Antibody substitutions against a Moraxella cuniculi DUF2218 protein

The starting design is an antibody Fv, with a heavy chain (HC) and a light chain (LC), set against a DUF2218 domain-containing protein from Moraxella cuniculi.

Target sequence: MSQAVITTTDGLRIAKRLTNHWQHKFQISSLGDTGFVVHFPSAEVVLLPSADALQVEIRPVEGGSEPMDLAKLQSVVASHIDRMAGEVFDYQWHDA

Starting design: VH: QVQLVQSGAEVKKPGSSVKVSCKASGGNFKNSVISWVRQAPGQGLEWMGWIRVYAGETNYAQKFQGRVIITADESSNTAYMELNSLKSEDTAVYYCAKPSKPKRDSSGNLHPYRELIWGQGTMVTVSS VL: DIVLTQTPLSLPVSLGDQASISCRSSQSLVDSDGVTFLHWYLQKPGQSPKLLIYKASNRASGVPDRFSGSGSGTDFTLKISRVEAEDLGVYFCSQTIDPPDVTFGAGTKLELK

The predicted pose of the binder on its target:
């Protein structure tokens, strides 16, 4: 599992834009009132917005159909969040 | 509190190469995107490219594709820009830049957009 | 690469004048939810560029309200309602529709007549 917390006031908008973009390729689940889970073949990407943050988690799928490449997933998630935000964030990934 | 400190000025001959360094302090370098921008005397800003440090991913402006190489060394918190086959038109100040840390205003409200932090610039002069 | 075309390249003014600077993009800078990824910077002599306006119309912290940005799609305008001496310098538009890629306009030099 890997996670990052992005400091932004735009977390909910970013999360909604990401899920709208990815719903054409992946299944999307709700998590609580404002959270989302994007179901990749090898991982679940969890998006947890709040007033001043967007928390992102990359969770491996047990018995998944494809091996997880964490570094590539981190890059894909970061690049898509940046694009939805129109700015570049620092992603302090914590792998634990 | 993030600072970007660049290497000193250089004088180069046409056809040679230059490698400018950009050392970051006070921030998390490996999780950063470092961009390179140049400004010829009396001219505007030209974006050259970027590196996403932790991924090693780069992208270059079309004008510089094939002549520029951007790298990073995590152990020294330093990014590099190498420009090859120098011409007199490459005489410019070369800047590195990265996004600033999140800031709050005097009322405690989070600033909604991150500014760039710029290095001090490195003058590269290409003359015969 | 996206091209940003600024006009004019030089804008002579007297203090107290209104000033208007145009930036045109080769591609739309508005996303599907209406957010615009065009920004304005001021570079004063001997300084690095400083952010003035982000996302077309939002003033950065500490920027006076005499600065305003407007526009949509491909056509954008920066206005200064009453030019002060501290406003002199070079103004750049910049776009971030596909970050970390960025492009800049060539700049508009705001200078005294």
């Amino acid at each position: 599992m890997s996670q990052a917390v992005i400091t932004t006031t735009d977390g909910l908008r970013i999360a909604k834009r990401l899920t709208n973009h990815w719903q054409h390729k992946f299944q999307i689940s709700s998590l609580g009132d404002t959270g989302f889970v994007v179901h990749f073949p090898s991982a679940e990407v969890v998006l947890l917005p709040s007033a001043d943050a967007l928390q992102v988690e990359i969770r491996p799928v047990e018995g998944g159909s494809e091996p997880m490449d964490l570094a590539k997933l981190q890059s894909v998630v970061a690049s898509h969040i940046d694009r939805m935000a129109g700015e570049v964030f620092d992603y302090q990934w914590h792998d634990a | 509190q993030v600072q970007l400190v660049q290497s000193g000025a250089e004088v180069k001959k046409p056809g040679s190469s230059v490698k400018v360094s950009c050392k970051a302090s006070g921030g998390n370098f490996k999780n950063s995107v470092i961009s390179w921008v140049r400004q010829a005397p009396g001219q505007g800003l030209e974006w050259m490219g970027w590196i996403r440090v932790y991924a090693g991913e780069t992208n270059y402006a079309q004008k510089f594709q094939g002549r520029v190489i951007i790298t990073a060394d995590e152990s020294s918190n330093t990014a590099y820009m190498e420009l090859n086959s120098l011409k007199s038109e490459d005489t410019a100040v070369y800047y590195c830049a990265k996004p600033s840390k999140p800031k709050r205003d005097s009322s405690g409200n989070l600033h909604p957009y991150r500014e760039l932090i710029w290095g001090q610039g490195t003058m590269v002069t290409v003359s015969s | 690469d996206i091209v940003l075309t600024q006009t004019p390249l030089s804008l002579p003014v007297s203090l107290g004048d209104q000033a208007s600077i145009s930036c045109r993009s080769s591609q739309s800078l508005v996303d599907s939810d209406g957010v615009t990824f065009l920004h304005w910077y001021l570079q004063k002599p001997g300084q690095s560029p400083k952010l003035l306006i982000y996302k077309a119309s939002n003033r950065a912290s500490g920027v006076p309200d005499r600065f305003s940005g407007s526009g949509s799609g491909t056509d954008f305008t920066l206005k200064i309602s009453r030019v002060e001496a501290e406003d002199l310098g070079v103004y750049f538009c910049s776009q971030t529709i596909d970050p970390p890629d960025v492009t800049f306009g060539a700049g508009t030099k705001l200078e005294l007549k």

Numbering runs sequentially along each chain rather than by an antibody scheme. Every structure and outcome here is a computer prediction, not an experimental measurement.

The HC's third binding loop lies along target Thr7 to Thr9 and Glu87 to Asp90, while its second meets the helix carrying target Gln74 to Asp82. The LC's first loop faces target Arg13 and Arg17, and its third rests near target Gly86. Each candidate is compared with the working design, the best so far.

1. LC Asp33 forms salt bridges with target Arg13 and Arg17 and lies against the latter. What does LC Asp33 to Gly do? Prediction: Computed binding goes down sharply, and the candidate has no reliable bound structure. Glycine removes a negative charge facing two arginines and loosens the backbone, either of which could explain the loss.

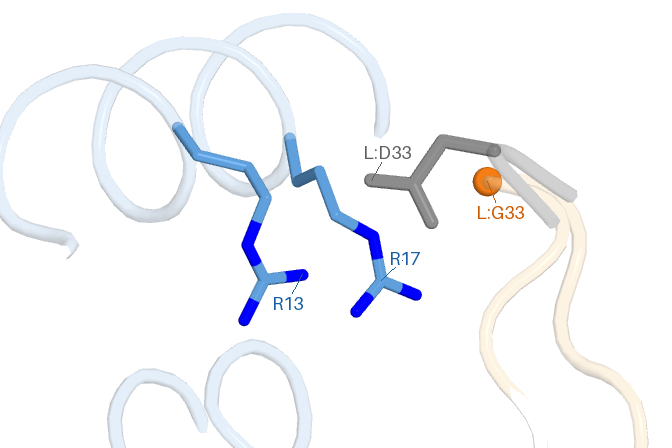
LC Asp33 to Gly beside target Arg13 and Arg17, with the old side chain gray, the new one orange and target residues blue. The close-ups each come from a single predicted structure, whose polar contacts are dashed; the text goes by what most predictions agree on, which may be fewer bonds.

2. HC Pro99 rests on target Val88, and HC Pro102 on target Thr7. How does the pair HC Pro99 to Leu and HC Pro102 to Leu fare? Prediction: It comes out far behind, with its placement uncertain. Proline restricts the backbone, so these two may help shape the long third loop, but their separate effects are unknown.

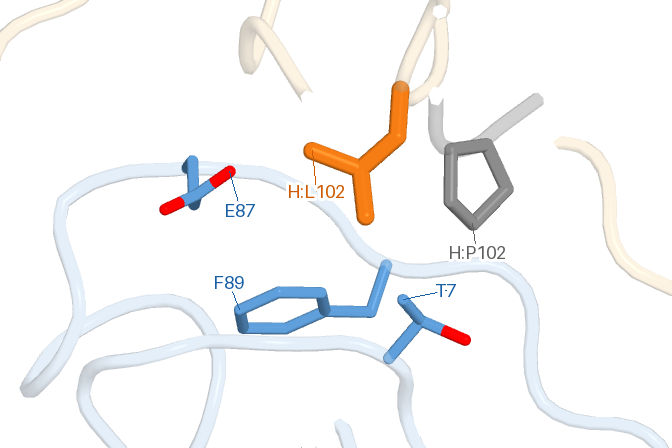
HC Pro102 to Leu with target Thr7, Glu87 and Phe89.

3. LC Asp31 pairs with the charges of target Arg13 and Arg17 and also presses on Arg17. What follows from LC Asp31 to Asn? Prediction: The calculation strongly disfavors it and settles on no clear binding mode. Asparagine gives up the charge while staying just as short, so it probably gains nothing to replace the salt bridges.

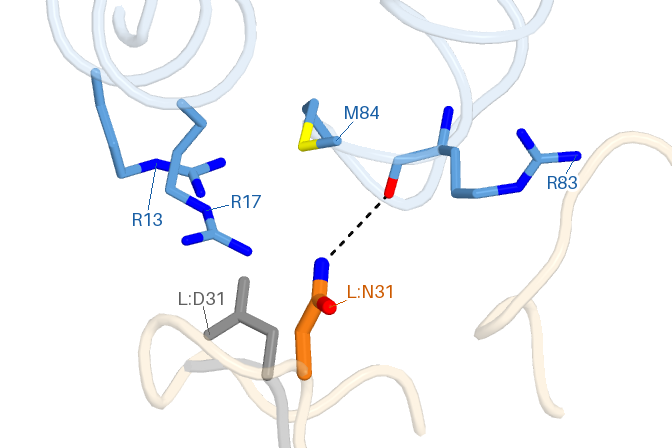
LC Asp31 to Asn with target Arg13, Arg17, Arg83 and Met84.

4. HC Asn28 only grazes target Gln92. What is the effect of HC Asn28 to Asp? Prediction: Predicted affinity decreases steeply, and no dependable complex emerges. So faint an original contact does not explain a loss this large, though an added negative charge may be unwelcome on the side near target Asp90.

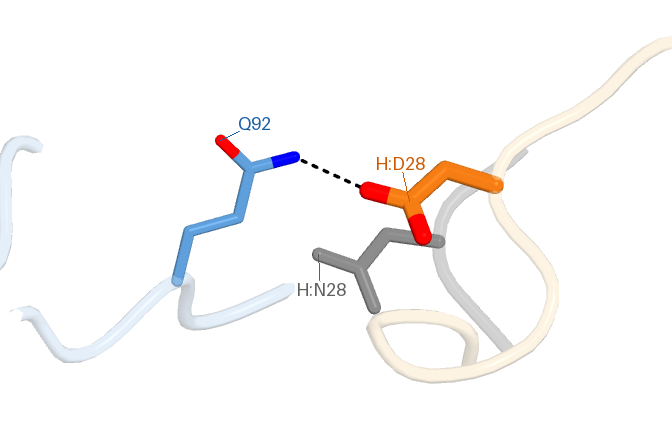
HC Asn28 to Asp near target Gln92.

5. HC Leu110 nestles against target Thr7, Thr8, Thr9 and Asp52. Where does HC Leu110 to Glu leave the design? Prediction: It scores far below the working design, without a trustworthy docked position. Glutamate would replace a nonpolar surface with a carboxylate close to target Asp52, likely bringing both repulsion and a cost for shedding water.

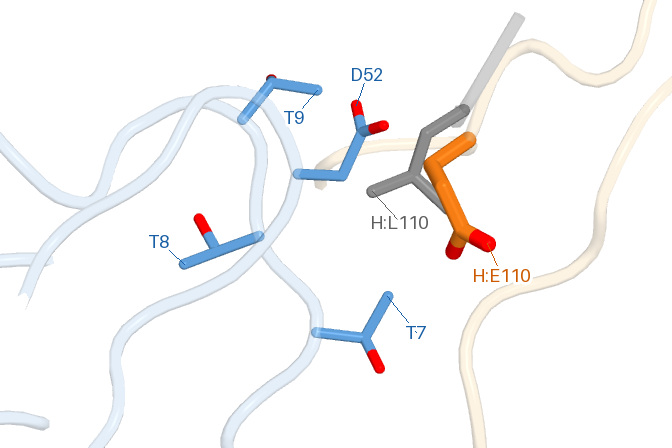
HC Leu110 to Glu with target Thr7, Thr8, Thr9 and Asp52.

6. HC Pro99 contacts target Val88, and HC Tyr113 leans on target Glu87. What happens with HC Pro99 to Asn plus HC Tyr113 to Thr? Prediction: Computed binding goes down, and the bound arrangement is unclear. The loop loses a rigid residue and a broad ring at once; either could be responsible.

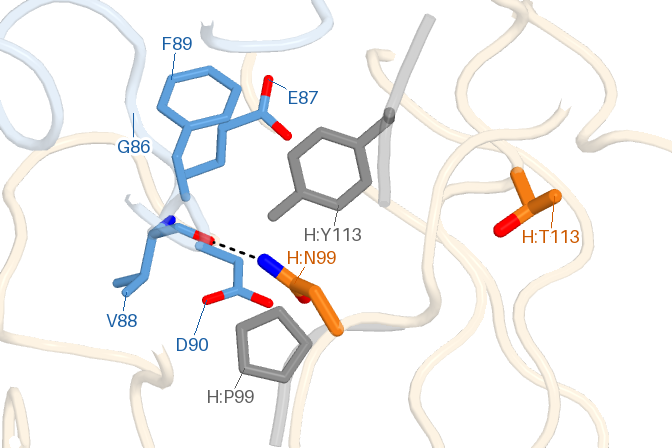
HC Pro99 to Asn and HC Tyr113 to Thr along target Gly86 to Asp90.

7. How does HC Leu110 to Trp compare, at the position touching target Thr7 to Thr9 and Asp52? Prediction: The candidate falls far behind in the prediction and cannot be placed with confidence. Tryptophan is largely nonpolar, but its rigid double ring may be too bulky for the space leucine occupies.

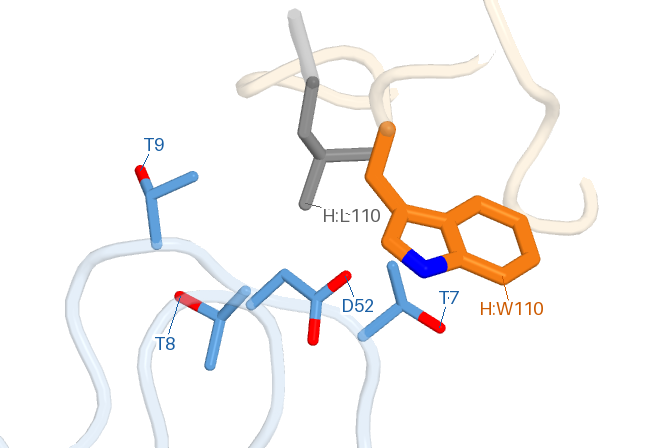
HC Leu110 to Trp with target Thr7, Thr8, Thr9 and Asp52.

8. Against those same target threonines and Asp52, what does HC Leu110 to Ile do? Prediction: It is disfavored, though less severely than glutamate or tryptophan, and again the bound structure is doubtful. Isoleucine matches leucine in size but branches nearer the backbone, which suggests that shape matters here as well as hydrophobicity.

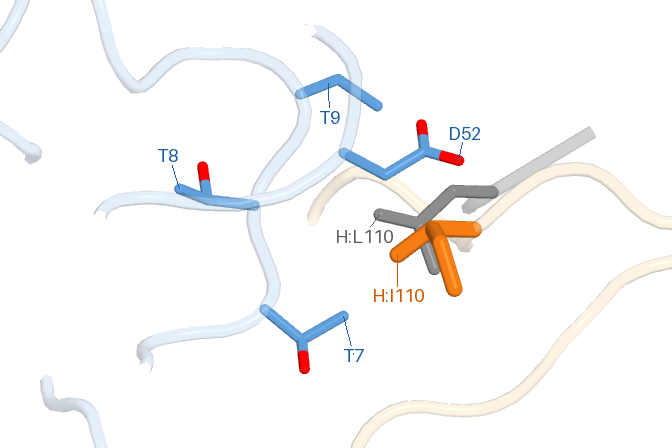
HC Leu110 to Ile with target Thr7, Thr8, Thr9 and Asp52.

9. HC Ser32 just brushes target Asp90. What comes of HC Ser32 to Gly? Prediction: Predicted affinity decreases. The glycine backbone hydrogen-bonds to target Asp90, and LC Asp33 settles against target Arg13. However, HC Tyr113 leaves target Glu87, and HC Arg114 loses both its backbone bond to Glu87 and its contact with target Phe89. These losses in the neighboring loop appear to outweigh the gains.

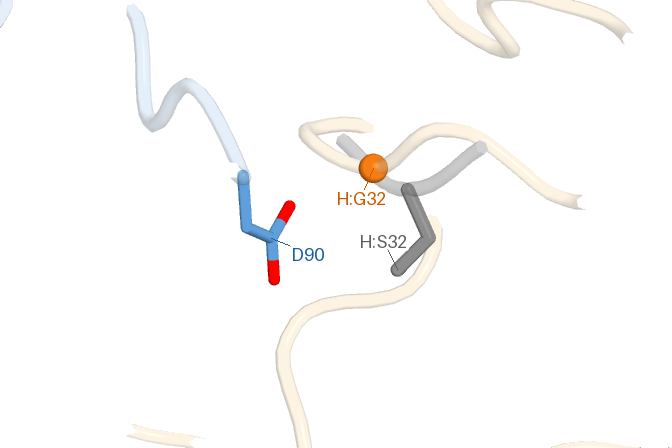
HC Ser32 to Gly beside target Asp90.

10. LC Asp31 still makes its salt bridges with target Arg13 and Arg17. What follows from LC Asp31 to Gln? Prediction: The calculation favors it, and it becomes the working design. Glutamine hydrogen-bonds to both arginines, stays against Arg17 and reaches the backbone of target Arg83. LC Ser32 also bonds to target Arg17, and LC Lys55 no longer sits close to the like charge of target Arg13. Asparagine offers the same amide, so glutamine's extra carbon of reach is the likely advantage.

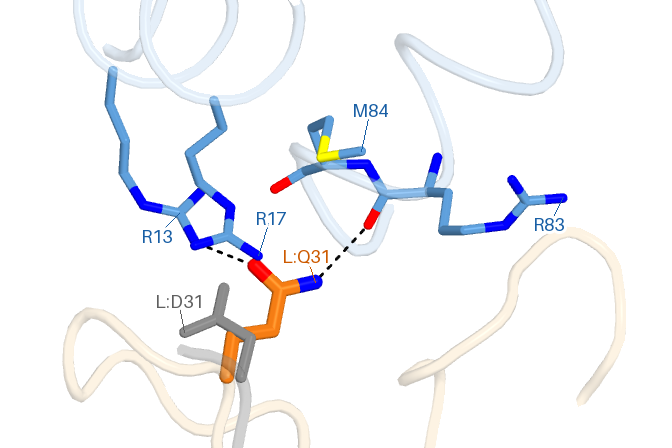
LC Asp31 to Gln with target Arg13, Arg17, Arg83 and Met84.

11. LC Phe37 covers target Ala85 and Gly86. What is the effect of LC Phe37 to Leu? Prediction: Computed binding goes up, and the substitution is carried forward. Leucine keeps only the Gly86 contact, and LC Lys55 is again near target Arg13, but LC Gln31 gains a hydrogen bond to the backbone of target Met84. The smaller side chain may let the loop seat more closely at the end of the target helix.

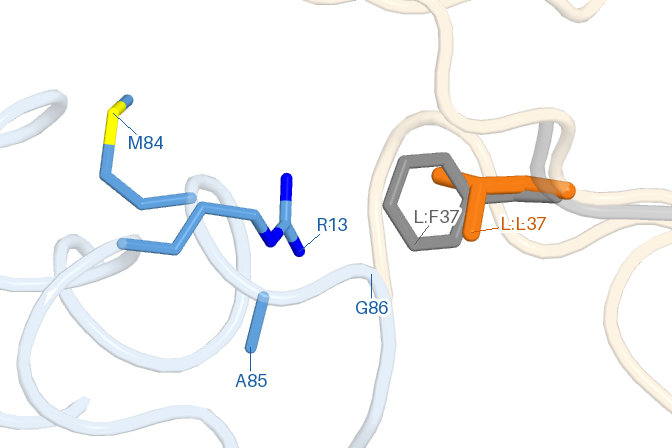
LC Phe37 to Leu with target Arg13, Met84, Ala85 and Gly86.

12. HC Asn31 touches target Tyr91 and Gln92, with a backbone-to-backbone hydrogen bond to Tyr91, while HC Leu110 lies on target Thr7 to Thr9 and Asp52. How do HC Asn31 to Val and HC Leu110 to His fare together? Prediction: They score far below the working design. Valine contacts target Asp90 to Gln92 but lacks the backbone bond, and histidine retains only target Thr7. HC Asn28 gains a hydrogen bond to target Gln92. The earlier results at HC position 110 make histidine a suspect, though valine may share the blame.

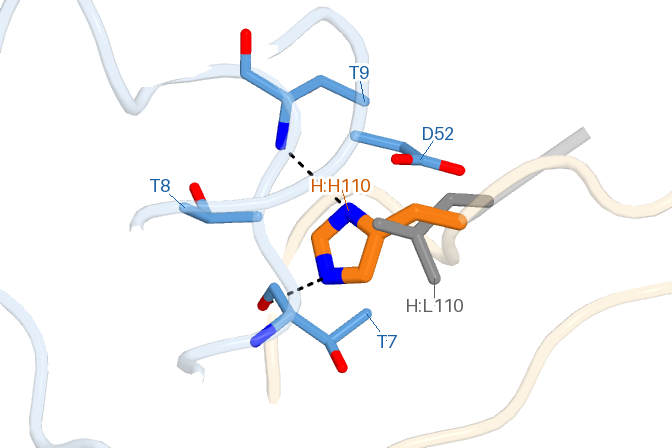
HC Leu110 to His with target Thr7, Thr8, Thr9 and Asp52.

13. The ring of HC Tyr113 rests on target Glu87. What does HC Tyr113 to Leu do on its own? Prediction: This candidate comes out behind. Leucine scarcely reaches target Glu87. HC Tyr54 trades its contact with target Ser75 for a hydrogen bond to target Trp93, and LC Pro100 comes off target Val88. The shorter side chain probably covers this edge less well.

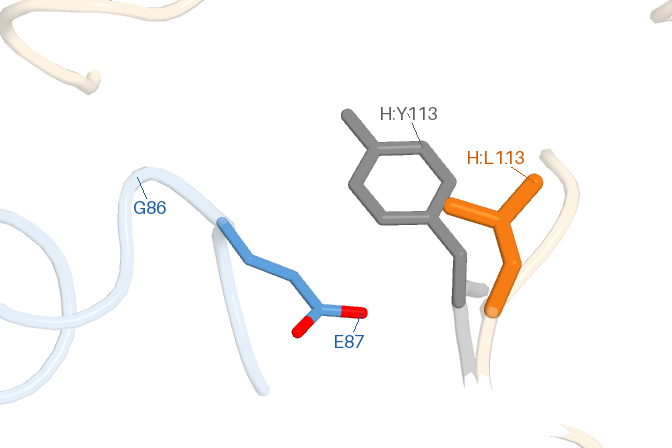
HC Tyr113 to Leu beside target Gly86 and Glu87.

14. HC Arg114 hydrogen-bonds to the backbone of target Thr7, bonds through its own backbone to target Glu87 and touches target Phe89. LC Thr96 bonds to the backbone of target Gly86. What happens with HC Arg114 to Tyr and LC Thr96 to Lys? Prediction: Computed binding is essentially unchanged, so neither is kept. Tyrosine preserves arginine's contacts and also lies against target Glu87, while lysine exchanges the Gly86 bond for a salt bridge to Glu87. HC Asn28 meets target Gln92, but HC Tyr113 loses target Glu87. Gains and losses may simply cancel.

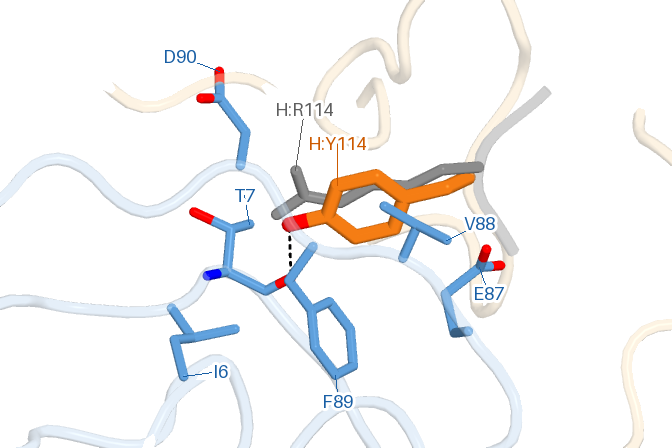
HC Arg114 to Tyr with target Ile6, Thr7 and Glu87 to Asp90.

15. LC Gln31 now touches target Arg17 and hydrogen-bonds to target Arg13 and the backbone of Arg83 and Met84. With LC Leu37 in place, what does LC Gln31 to Asp do? Prediction: Predicted affinity decreases greatly. Aspartate forms a salt bridge with target Arg17, and LC Asp33 leans on that arginine too, but the three hydrogen bonds disappear, as does the bridge from LC Lys55 to target Asp10. Being short and unable to donate to backbone carbonyls, aspartate seems a poor substitute despite its complementary charge.

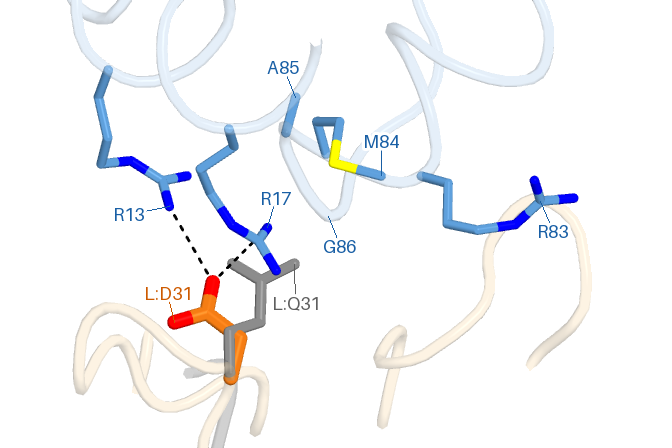
LC Gln31 to Asp with target Arg13, Arg17 and Arg83 to Gly86.

16. LC Lys55 forms a salt bridge with target Asp10 while sitting near the positive charge of target Arg13. What is the net effect of LC Lys55 to Gly? Prediction: The substitution is heavily disfavored by the calculation. Glycine makes no lasting contact with the target. The bridge to Asp10 is apparently worth much more than relief from the nearby like charge.

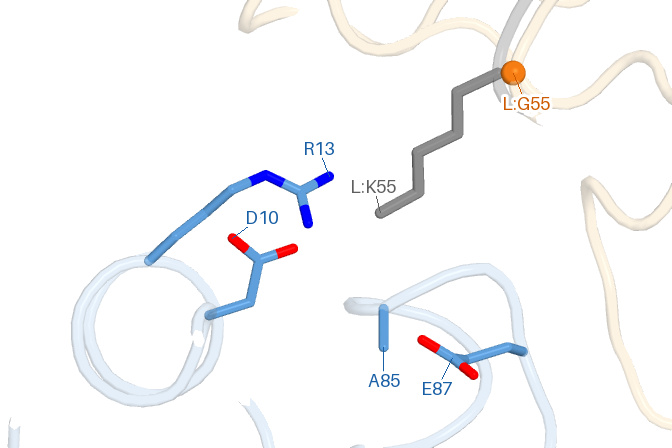
LC Lys55 to Gly with target Asp10, Arg13, Ala85 and Glu87.

17. HC Trp50 has no consistent target contact, and HC Pro112 only skims target Thr9 and Glu87. What comes of HC Trp50 to Phe with HC Pro112 to Asn? Prediction: The pair comes out ahead, and both enter the working design. Phenylalanine rests on target Val88, while asparagine hydrogen-bonds to target Thr8 and Thr9, including the Thr9 backbone. HC Pro99 shifts from target Val88 to Asp90, HC Val33 gains a backbone bond to Asp90, and HC Tyr54 bonds to target Trp93. HC Asn31 loses its bond to target Tyr91, and HC Tyr54 leaves target Ser75. A ring on valine and an amide among threonines both make chemical sense, but neither can be credited alone.

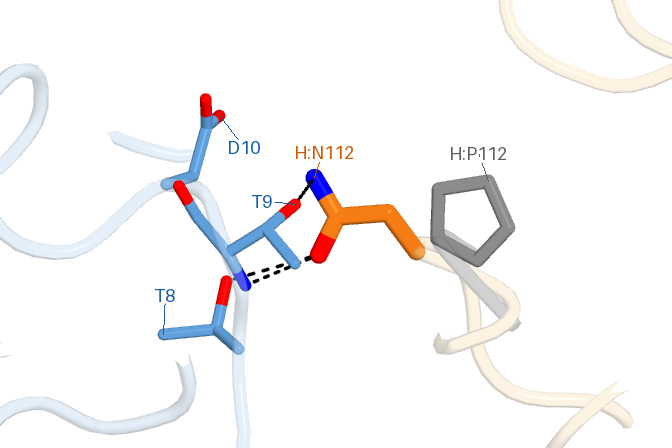
HC Pro112 to Asn with target Thr8, Thr9 and Asp10.

18. HC Lys103 makes no persistent contact with the target. How does HC Lys103 to Arg compare? Prediction: It scores about level with the working design and is not adopted. Arginine also stays clear of the target, and elsewhere LC Lys55 moves near target Arg13. Little change is unsurprising when the charge is conserved away from the interface.

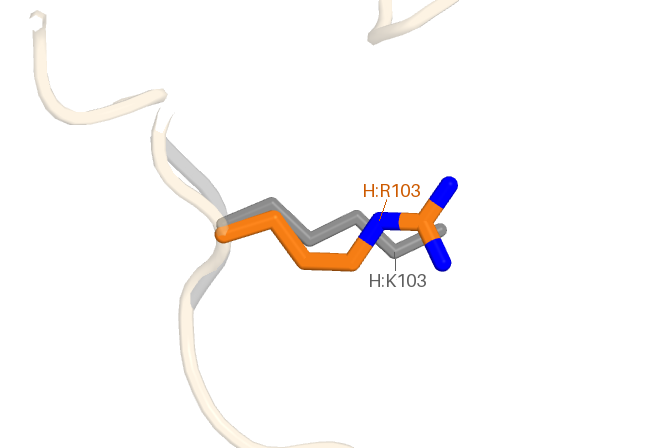
HC Lys103 to Arg, with no target residue close enough to show.

The best design overall is candidate 17, which carries LC Asp31 to Gln, LC Phe37 to Leu, HC Trp50 to Phe and HC Pro112 to Asn. Its predicted binding is far above the starting design's, and its interface is modelled with confidence.

Final design: VH: QVQLVQSGAEVKKPGSSVKVSCKASGGNFKNSVISWVRQAPGQGLEWMGFIRVYAGETNYAQKFQGRVIITADESSNTAYMELNSLKSEDTAVYYCAKPSKPKRDSSGNLHNYRELIWGQGTMVTVSS VL: DIVLTQTPLSLPVSLGDQASISCRSSQSLVQSDGVTLLHWYLQKPGQSPKLLIYKASNRASGVPDRFSGSGSGTDFTLKISRVEAEDLGVYFCSQTIDPPDVTFGAGTKLELK

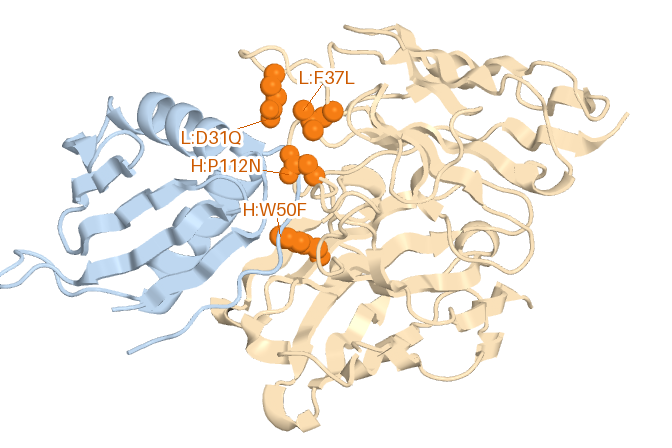
The whole final complex, with the target pale blue, the binder pale orange and side chains that differ from the start as orange spheres.

At target Arg13 and Arg17, the predictions favor an acid at LC 33 beside a glutamine at LC 31, long enough to reach the backbone of target Arg83 and Met84. They prefer leucine to phenylalanine at LC 37, over target Gly86, and retain lysine at LC 55 for target Asp10. Along target Thr7 to Thr9 they favor leucine at HC 110 over every alternative tried, and tyrosine does better than leucine at HC 113, against target Glu87. Asparagine at HC 112 and phenylalanine at HC 50 are favored as a pair. The modelled interface also keeps salt bridges from HC Arg52, Lys98 and Arg104 to target Asp82, Asp90 and Asp52 respectively, though none is tested by substitution.

The predictions argue against glycine at LC 33, LC 55 or HC 32, the shorter aspartate or asparagine at LC 31, aspartate at HC 28, and acidic, bulky or beta-branched residues at HC 110. They also disfavor both pairs that replace HC Pro99. Overall, they favor side chains whose length and shape fit the site, with opposite charge helping at some positions and a neutral hydrogen bonder doing better at another.